Interviewer: A patch of greasy side chains, cysteines and scattered charges, spread over loops and short helices, asks a binder to cover nonpolar surface without stranding polar groups. That is the site on this bacterial ferredoxin, and the starting point is a 93-residue minibinder.

Target: MQTIKKQFQVIINYNYCKKCGICSWICPVNAIIEEEFGKPVVPYQEKCTGCLQCERMCPDFAINIKQIDQ

Starting binder: PEFLKKIEDERKKAYEKDPDKASAYTRLMMLRYIKENPPESMSKSTIKDIAKAIDKIKDIIDNYDGEEARDKANKEFRKIIKNNPDIKDYAQQ

In silico complex, binder last:
């Protein structure tokens, strides 16, 4: 029997993002890391725990966390 | 949770007042909170650098407007993070 594990998707709107570095800095599991010139990227989506720190901290409302039903 | 809730509330207020400077106000509030509540592992050198960054970002907010103020404050915040890696340890607690 498969245990249901909540999974989360980090969604970044690069039109709003100002590359401030806050979301990568605050992420406790390093699911969000910083690419060139401060661009946040999410190469490790599976690490996201849904803590919402990045979403709550983004001053430009450019990042959101969506729970994936499974 | 109290740190994040306080920052979230102040971010919303700053955005309503000045959308372009909201991130600069958020960075200032984050640094002030860390300076007032430093973790045991944080070096005295880092605390001193945080105090300098607070002064620089406050000066930027007072003397610049719009996207320029945002970009200048972002540069200072990124500098303090780069030069003081133990600040990241605080954020990951």
């Amino acid at each position: 029997m498969q245990t249901i594990k909540k999974q989360f998707q980090v969604i970044i709107n690069y039109n709003y993002c100002k590359k401030c570095g806050i979301c990568s800095w605050i992420c406790p599991v390093n699911a969000i890391i910083e690419e060139e010139f401060g661009k946040p990227v999410v190469p490790y989506q599976e690490k996201c725990t849904g803590c919402l720190q990045c979403e709550r901290m983004c001053p430009d409302f450019a990042i959101n966390i969506k729970q994936i039903d499974q | 949770p109290e740190f994040l809730k306080k920052i979230e509330d102040e971010r919303k207020k700053a955005y309503e007042k000045d959308p372009d400077k909201a991130s600069a106000y958020t960075r200032l509030m984050m640094l002030r909170y860390i300076k007032e509540n430093p973790p045991e592992s944080m070096s005295k050198s880092t605390i001193k650098d945080i105090a300098k960054a607070i002064d620089k970002i406050k000066d930027i907010i007072d003397n610049y407007d719009g996207e320029e103020a945002r970009d200048k404050a972002n540069k200072e915040f990124r500098k303090i993070i780069k030069n003081n890696p133990d600040i990241k340890d605080y954020a990951q607690q």

How is each variant judged?

Designer: Against the baseline, meaning the best design so far. The structures and the outcomes both come from computation, and nothing here is measured in an experiment.

Interviewer: What does E8K do in the binder's first helix?

Designer: Predicted affinity stays about level. The swap reverses a charge, but neither version settles into a trustworthy position on the target, so there are no contacts to compare.

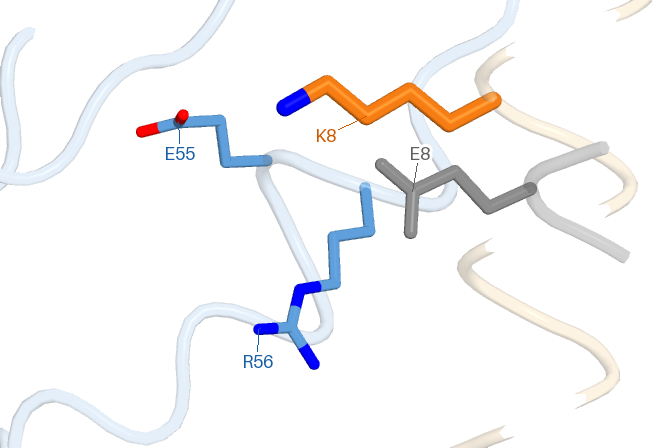
E8K near target E55 and R56, with the old side chain gray, the new one orange and target residues blue. Here and below, any dashes link polar atoms that lie close in one sampled model; the text goes by what most predictions agree on, which may be fewer bonds.

Interviewer: And F77N, in the fourth helix?

Designer: The predicted effect is neutral. An aromatic ring becomes a small polar amide, and the binder's placement remains uncertain. The starting design is still the baseline.

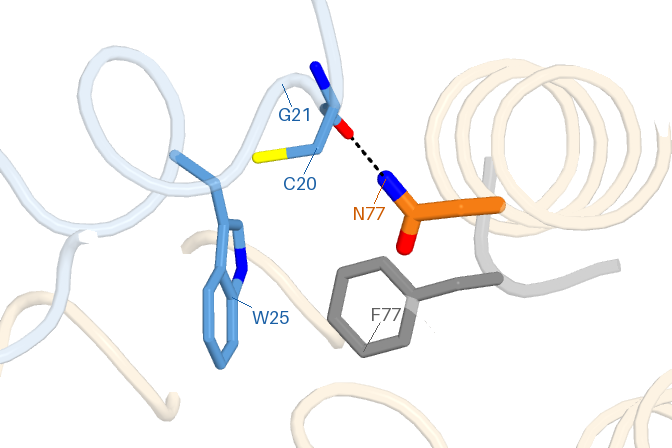
F77N with target C20, G21 and W25.

Interviewer: What about R27Q, in the second helix?

Designer: Predicted affinity rises, and this becomes the baseline. The binder now has a credible placement, with Q27 hydrogen bonding to the backbone of target C20 and resting against target I22. A shorter, neutral amide probably fits here more easily than a long, charged arginine.

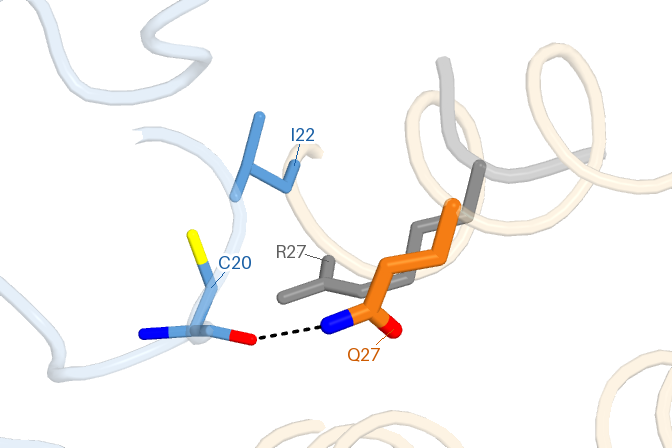
R27Q with target C20 and I22.

Interviewer: How does I81V fare in the fourth helix?

Designer: Predicted affinity hardly moves, so I81 stays. Both side chains touch target W25, which suggests the extra carbon is dispensable. Nearby contacts shuffle, with binder F77 reaching that tryptophan as binder Y90 leaves it.

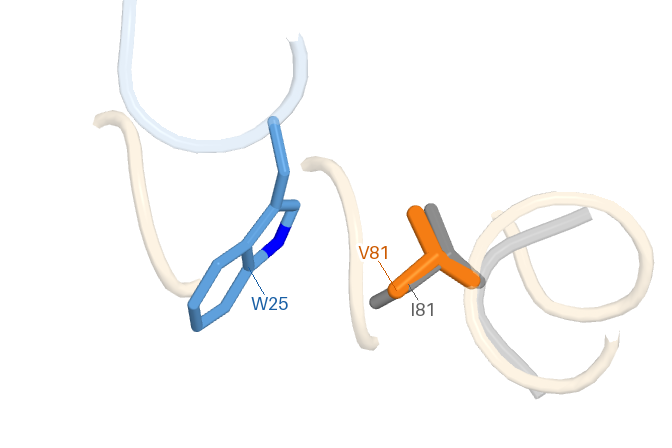
I81V with target W25.

Interviewer: What comes of L4M/K12R/I87M, in the first and fifth helices?

Designer: The predicted effect is positive, and all three are carried forward. Position 4 still lies against target Q53 and M57, and position 12 against target F61. Position 87 keeps its backbone hydrogen bond to target W25 but stops nestling against it. Elsewhere, binder F77 meets that tryptophan and binder R78 reaches target G21 and E34. The fourth helix may sit better, but no single swap can take the credit.

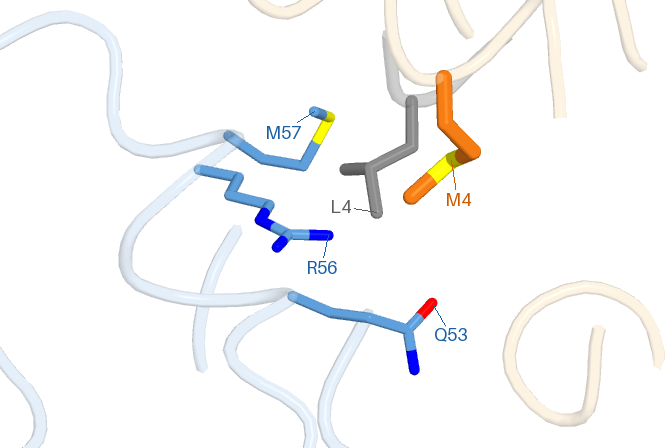
L4M with target Q53, R56 and M57.

Interviewer: What does E8K do on this baseline?

Designer: Predicted affinity falls, so E8 stays. The glutamate lies against target R56, whereas lysine finds no lasting partner, plausibly because the positive charges repel. The same swap may have been neutral earlier because there was no settled interface to disturb.

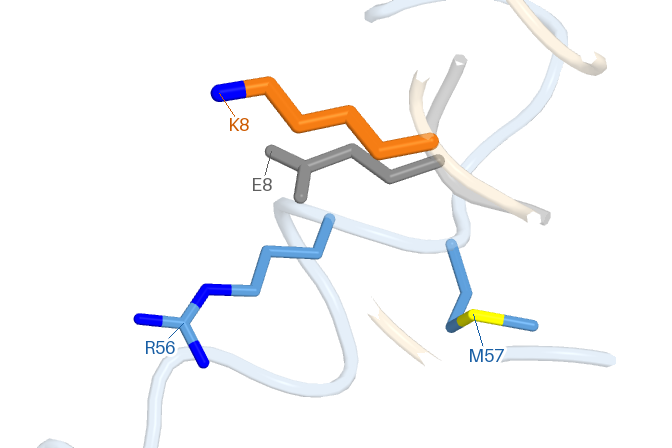
E8K with target R56 and M57.

Interviewer: And M30I, in the second helix?

Designer: Predicted affinity rises sharply, giving a new baseline. Both residues touch the same nonpolar cluster, target I22, W25 and M57, so the partners alone don't explain the size of the gain. Isoleucine is branched and less flexible, and may fill that space with less freedom to lose. Binder M4 also gains target R56 and binder Y90 gains target I26, while binder F77 and A91 let go of target W25.

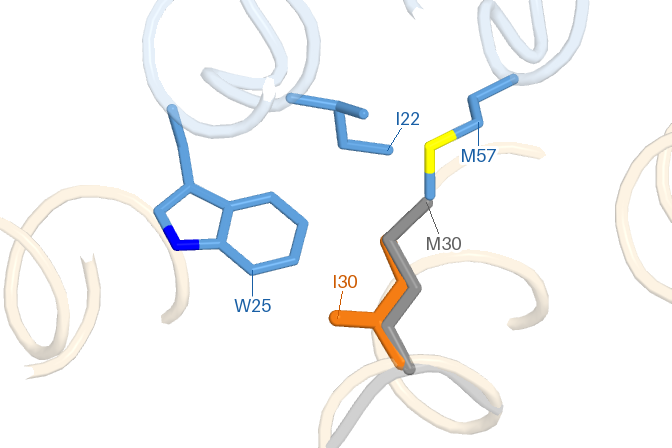
M30I with target I22, W25 and M57.

Interviewer: What happens with M4L/R12K/I81T?

Designer: There is no clear change in predicted affinity, and the baseline stands. Each position keeps its target partners: Q53, R56 and M57 for position 4, F61 for 12, and W25 for 81. Undoing two of the earlier three swaps at no evident cost hints that I87M matters, but the background differs and that swap isn't isolated.

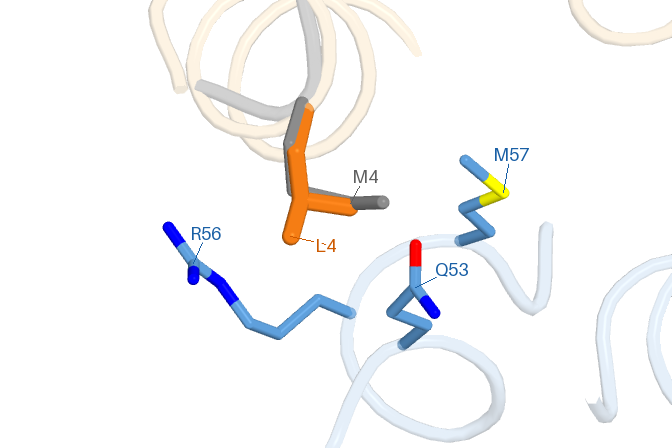
M4L with target Q53, R56 and M57.

Interviewer: How about Q92L, in the fifth helix?

Designer: Predicted affinity holds steady, and Q92 remains. Leucine still touches target P28 but cannot make glutamine's hydrogen bond to its backbone. Either that bond is worth little, or nonpolar contact with the proline makes up for it.

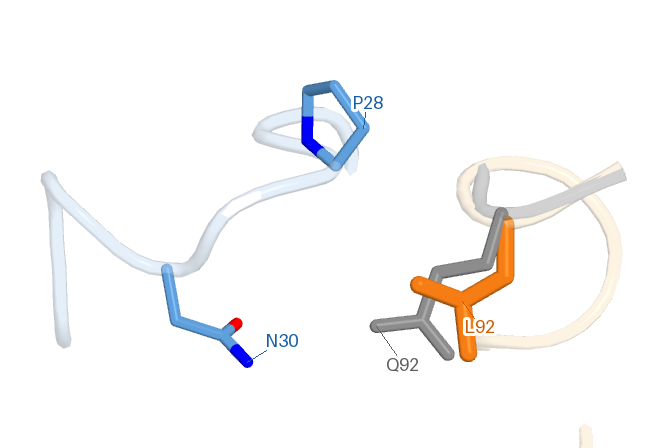
Q92L with target P28 and N30.

Interviewer: What does M4F do?

Designer: The predicted effect is strongly negative. Methionine lies along target Q53, R56 and M57, while phenylalanine keeps only M57 and picks up target I26. Farther off, binder R11 loses target P59 and binder Q92 loses its hydrogen bond. Since leucine appears acceptable here, the likely trouble is a broad, rigid ring that shifts the binder's seating.

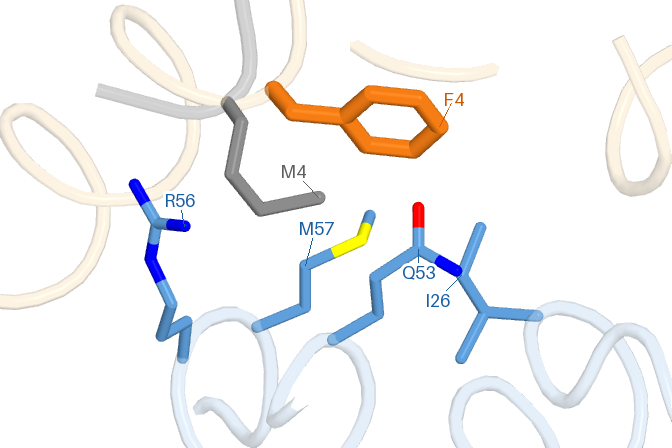
M4F with target I26, Q53, R56 and M57.

Interviewer: And R11M/Y15K/Y90T, across the first and fifth helices?

Designer: Predicted affinity falls steeply, and none is kept. Binder R11 hydrogen bonds to the backbone of target E55, R56 and C58, whereas methionine merely touches target P59. Threonine at 90 gives up the tyrosine's hold on target W25 and I26. Binder K15 gains a salt bridge to target D60 and a hydrogen bond to the backbone of target P59, apparently too little to compensate. This variant alone cannot apportion the blame.

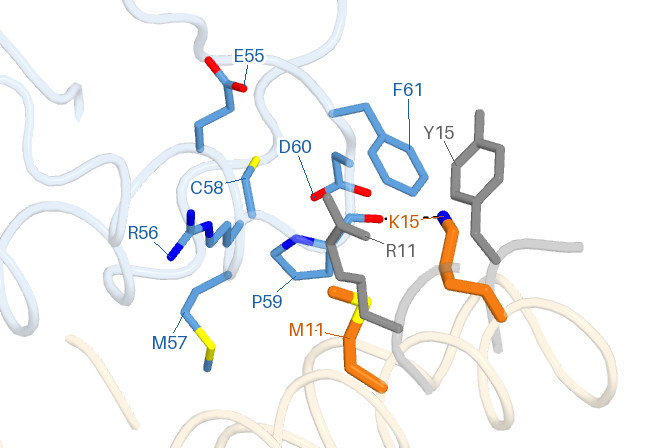
R11M and Y15K with the target stretch from E55 to F61.

Interviewer: What about R12K by itself?

Designer: It leaves predicted affinity much the same, so R12 stays. Either residue leans on target F61, probably through the long hydrocarbon stem that both possess.

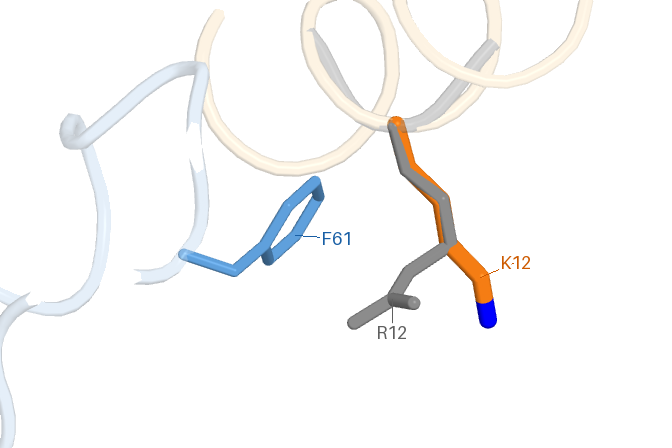
R12K with target F61.

Interviewer: How does I81W turn out?

Designer: Its predicted effect is negative. Tryptophan keeps target W25 and adds target S24, but across the interface binder R11 slips off target P59. The bulky ring may nudge the binder out of its preferred position, so extra local contact need not mean a better fit.

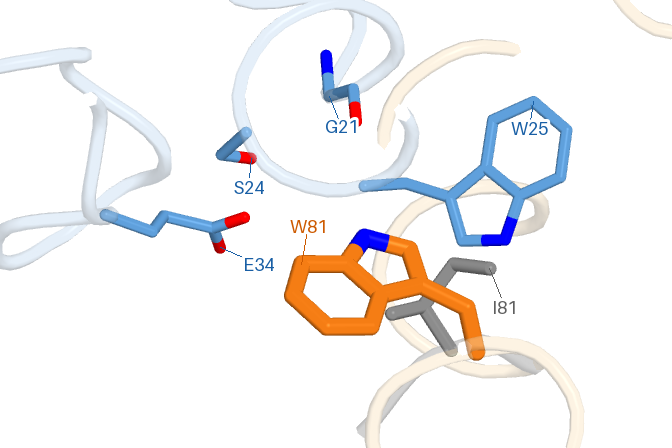
I81W with target G21, S24, W25 and E34.

Interviewer: And I81T alone?

Designer: Predicted affinity is essentially unchanged, and I81 remains. Threonine still meets target W25, and binder F77 joins it there. Alongside valine and tryptophan, this suggests that compact size matters more at this position than a purely nonpolar side chain.

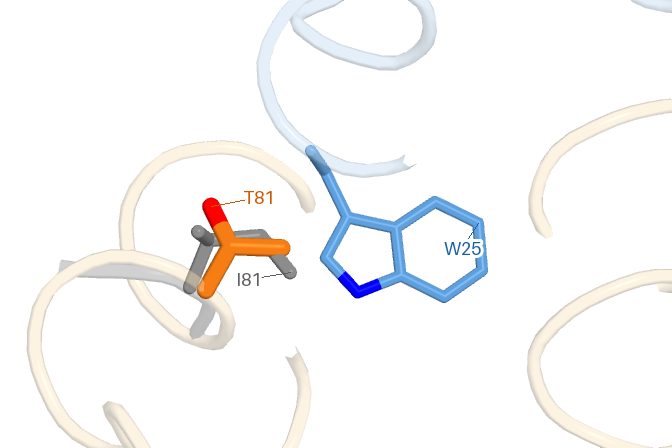
I81T with target W25.

Interviewer: What does Y15K do on its own?

Designer: The predicted effect is about nil, so Y15 stays. Lysine preserves the contact with target F61 and adds a salt bridge to target D60. Charge pairs near water often earn little, since both partners are already well solvated. This points to R11M, Y90T or the combination as the source of the earlier loss.

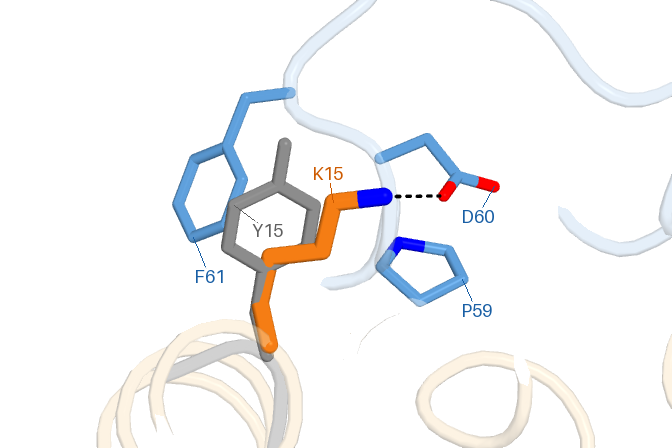
Y15K with target P59, D60 and F61.

Interviewer: What follows from R11E?

Designer: A large fall in predicted affinity. Glutamate touches target M57 and P59, but the hydrogen bonds to the backbone of target E55, R56 and C58 vanish. Arginine can donate to backbone carbonyls where this target helix ends. Glutamate cannot, and its negative charge is probably unwelcome among those oxygens.

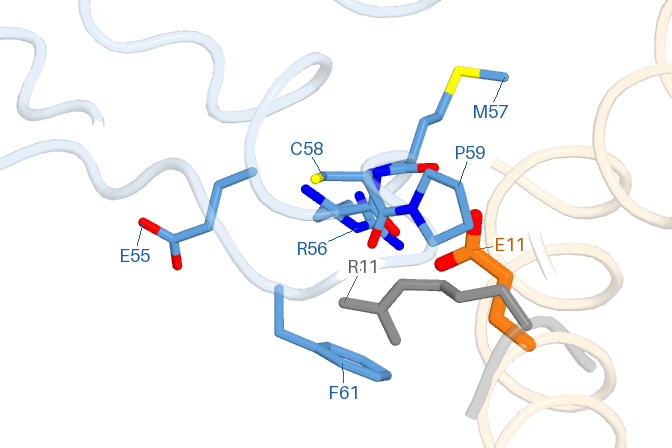
R11E with target E55, R56, M57, C58, P59 and F61.

Interviewer: And R11Y?

Designer: Predicted affinity again falls a long way, so R11 stays. Tyrosine retains only the contact with target P59, and binder R12 and T26 lose target F61 and P59 respectively. Because a neutral residue also does badly, charge reversal can't be the whole story. Arginine's reach and its fan of hydrogen bond donors seem to be what counts.

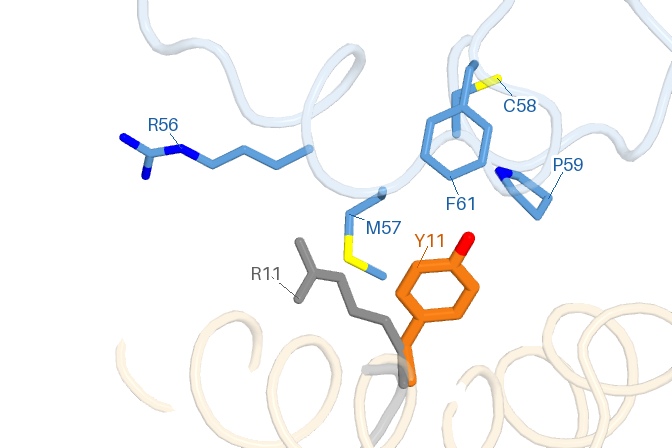
R11Y with target R56, M57, C58, P59 and F61, the old binder laid onto the new pose.

Interviewer: How does A22V fare in the second helix?

Designer: The predicted effect is negative, and alanine is kept. It only grazes target P59, while valine makes fuller contact. However, binder R11 loses its bond to the backbone of target E55, and binder R12 and Y15 both leave target F61. The added bulk may wedge the first helix away from this loop.

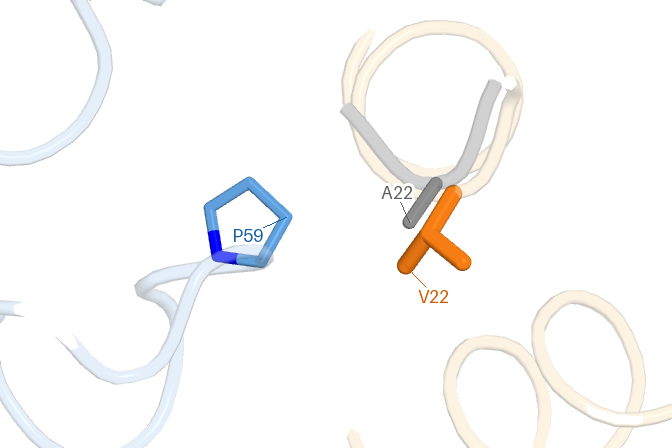
A22V with target P59.

Interviewer: What about Y90F?

Designer: Predicted affinity barely shifts, and Y90 stays. Phenylalanine keeps target W25 but loses target I26, while binder F3 picks up target M57. The hydroxyl therefore looks dispensable.

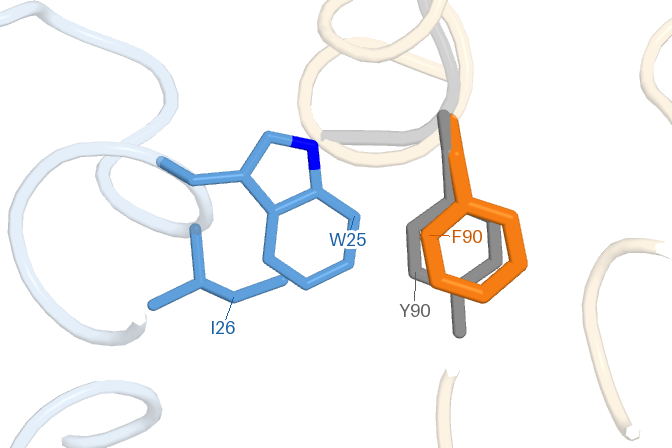
Y90F with target W25 and I26.

Interviewer: Which design comes out best overall?

Designer: The one carrying L4M/K12R/R27Q/M30I/I87M. Its predicted affinity is far above the start's, and its interface is modelled with confidence.

Final binder: PEFMKKIEDERRKAYEKDPDKASAYTQLMILRYIKENPPESMSKSTIKDIAKAIDKIKDIIDNYDGEEARDKANKEFRKIIKNNPDMKDYAQQ

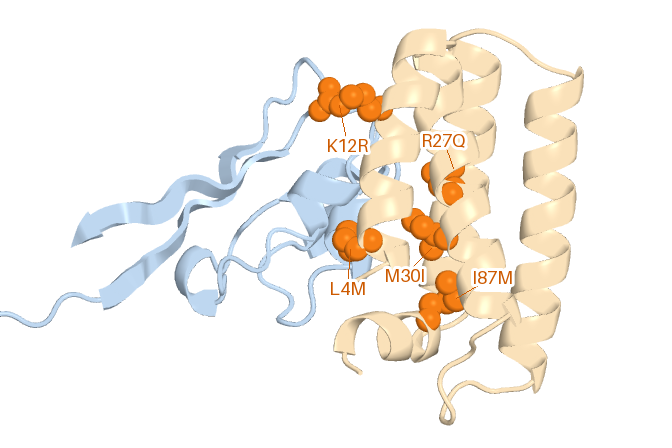
The whole final complex, with the target pale blue, the binder pale orange and side chains that differ from the start as orange spheres.

Interviewer: So what does this target want from a binder?

Designer: The predictions favor hydrogen bond donors aimed at the target's backbone, arranged around a snug nonpolar center. That means arginine at binder position 11 for target E55, R56 and C58, glutamine at 27 for target C20, and isoleucine at 30 against target I22, W25 and M57. Glutamate suits position 8, where it forms a salt bridge with target R56 in the final model. Binder N74, R78 and K88 also bond to the target's backbone, though no variant tests them.

Around that core, the predictions favor methionine or leucine at binder position 4, a small residue at 22 and a compact one at 81. They accept arginine or lysine at 12, tyrosine or lysine at 15, tyrosine or phenylalanine at 90, and glutamine or leucine at 92. They argue against replacing R11, putting a positive charge at 8, or adding bulk at 4, 22 or 81, where each new local contact comes with losses elsewhere in the interface.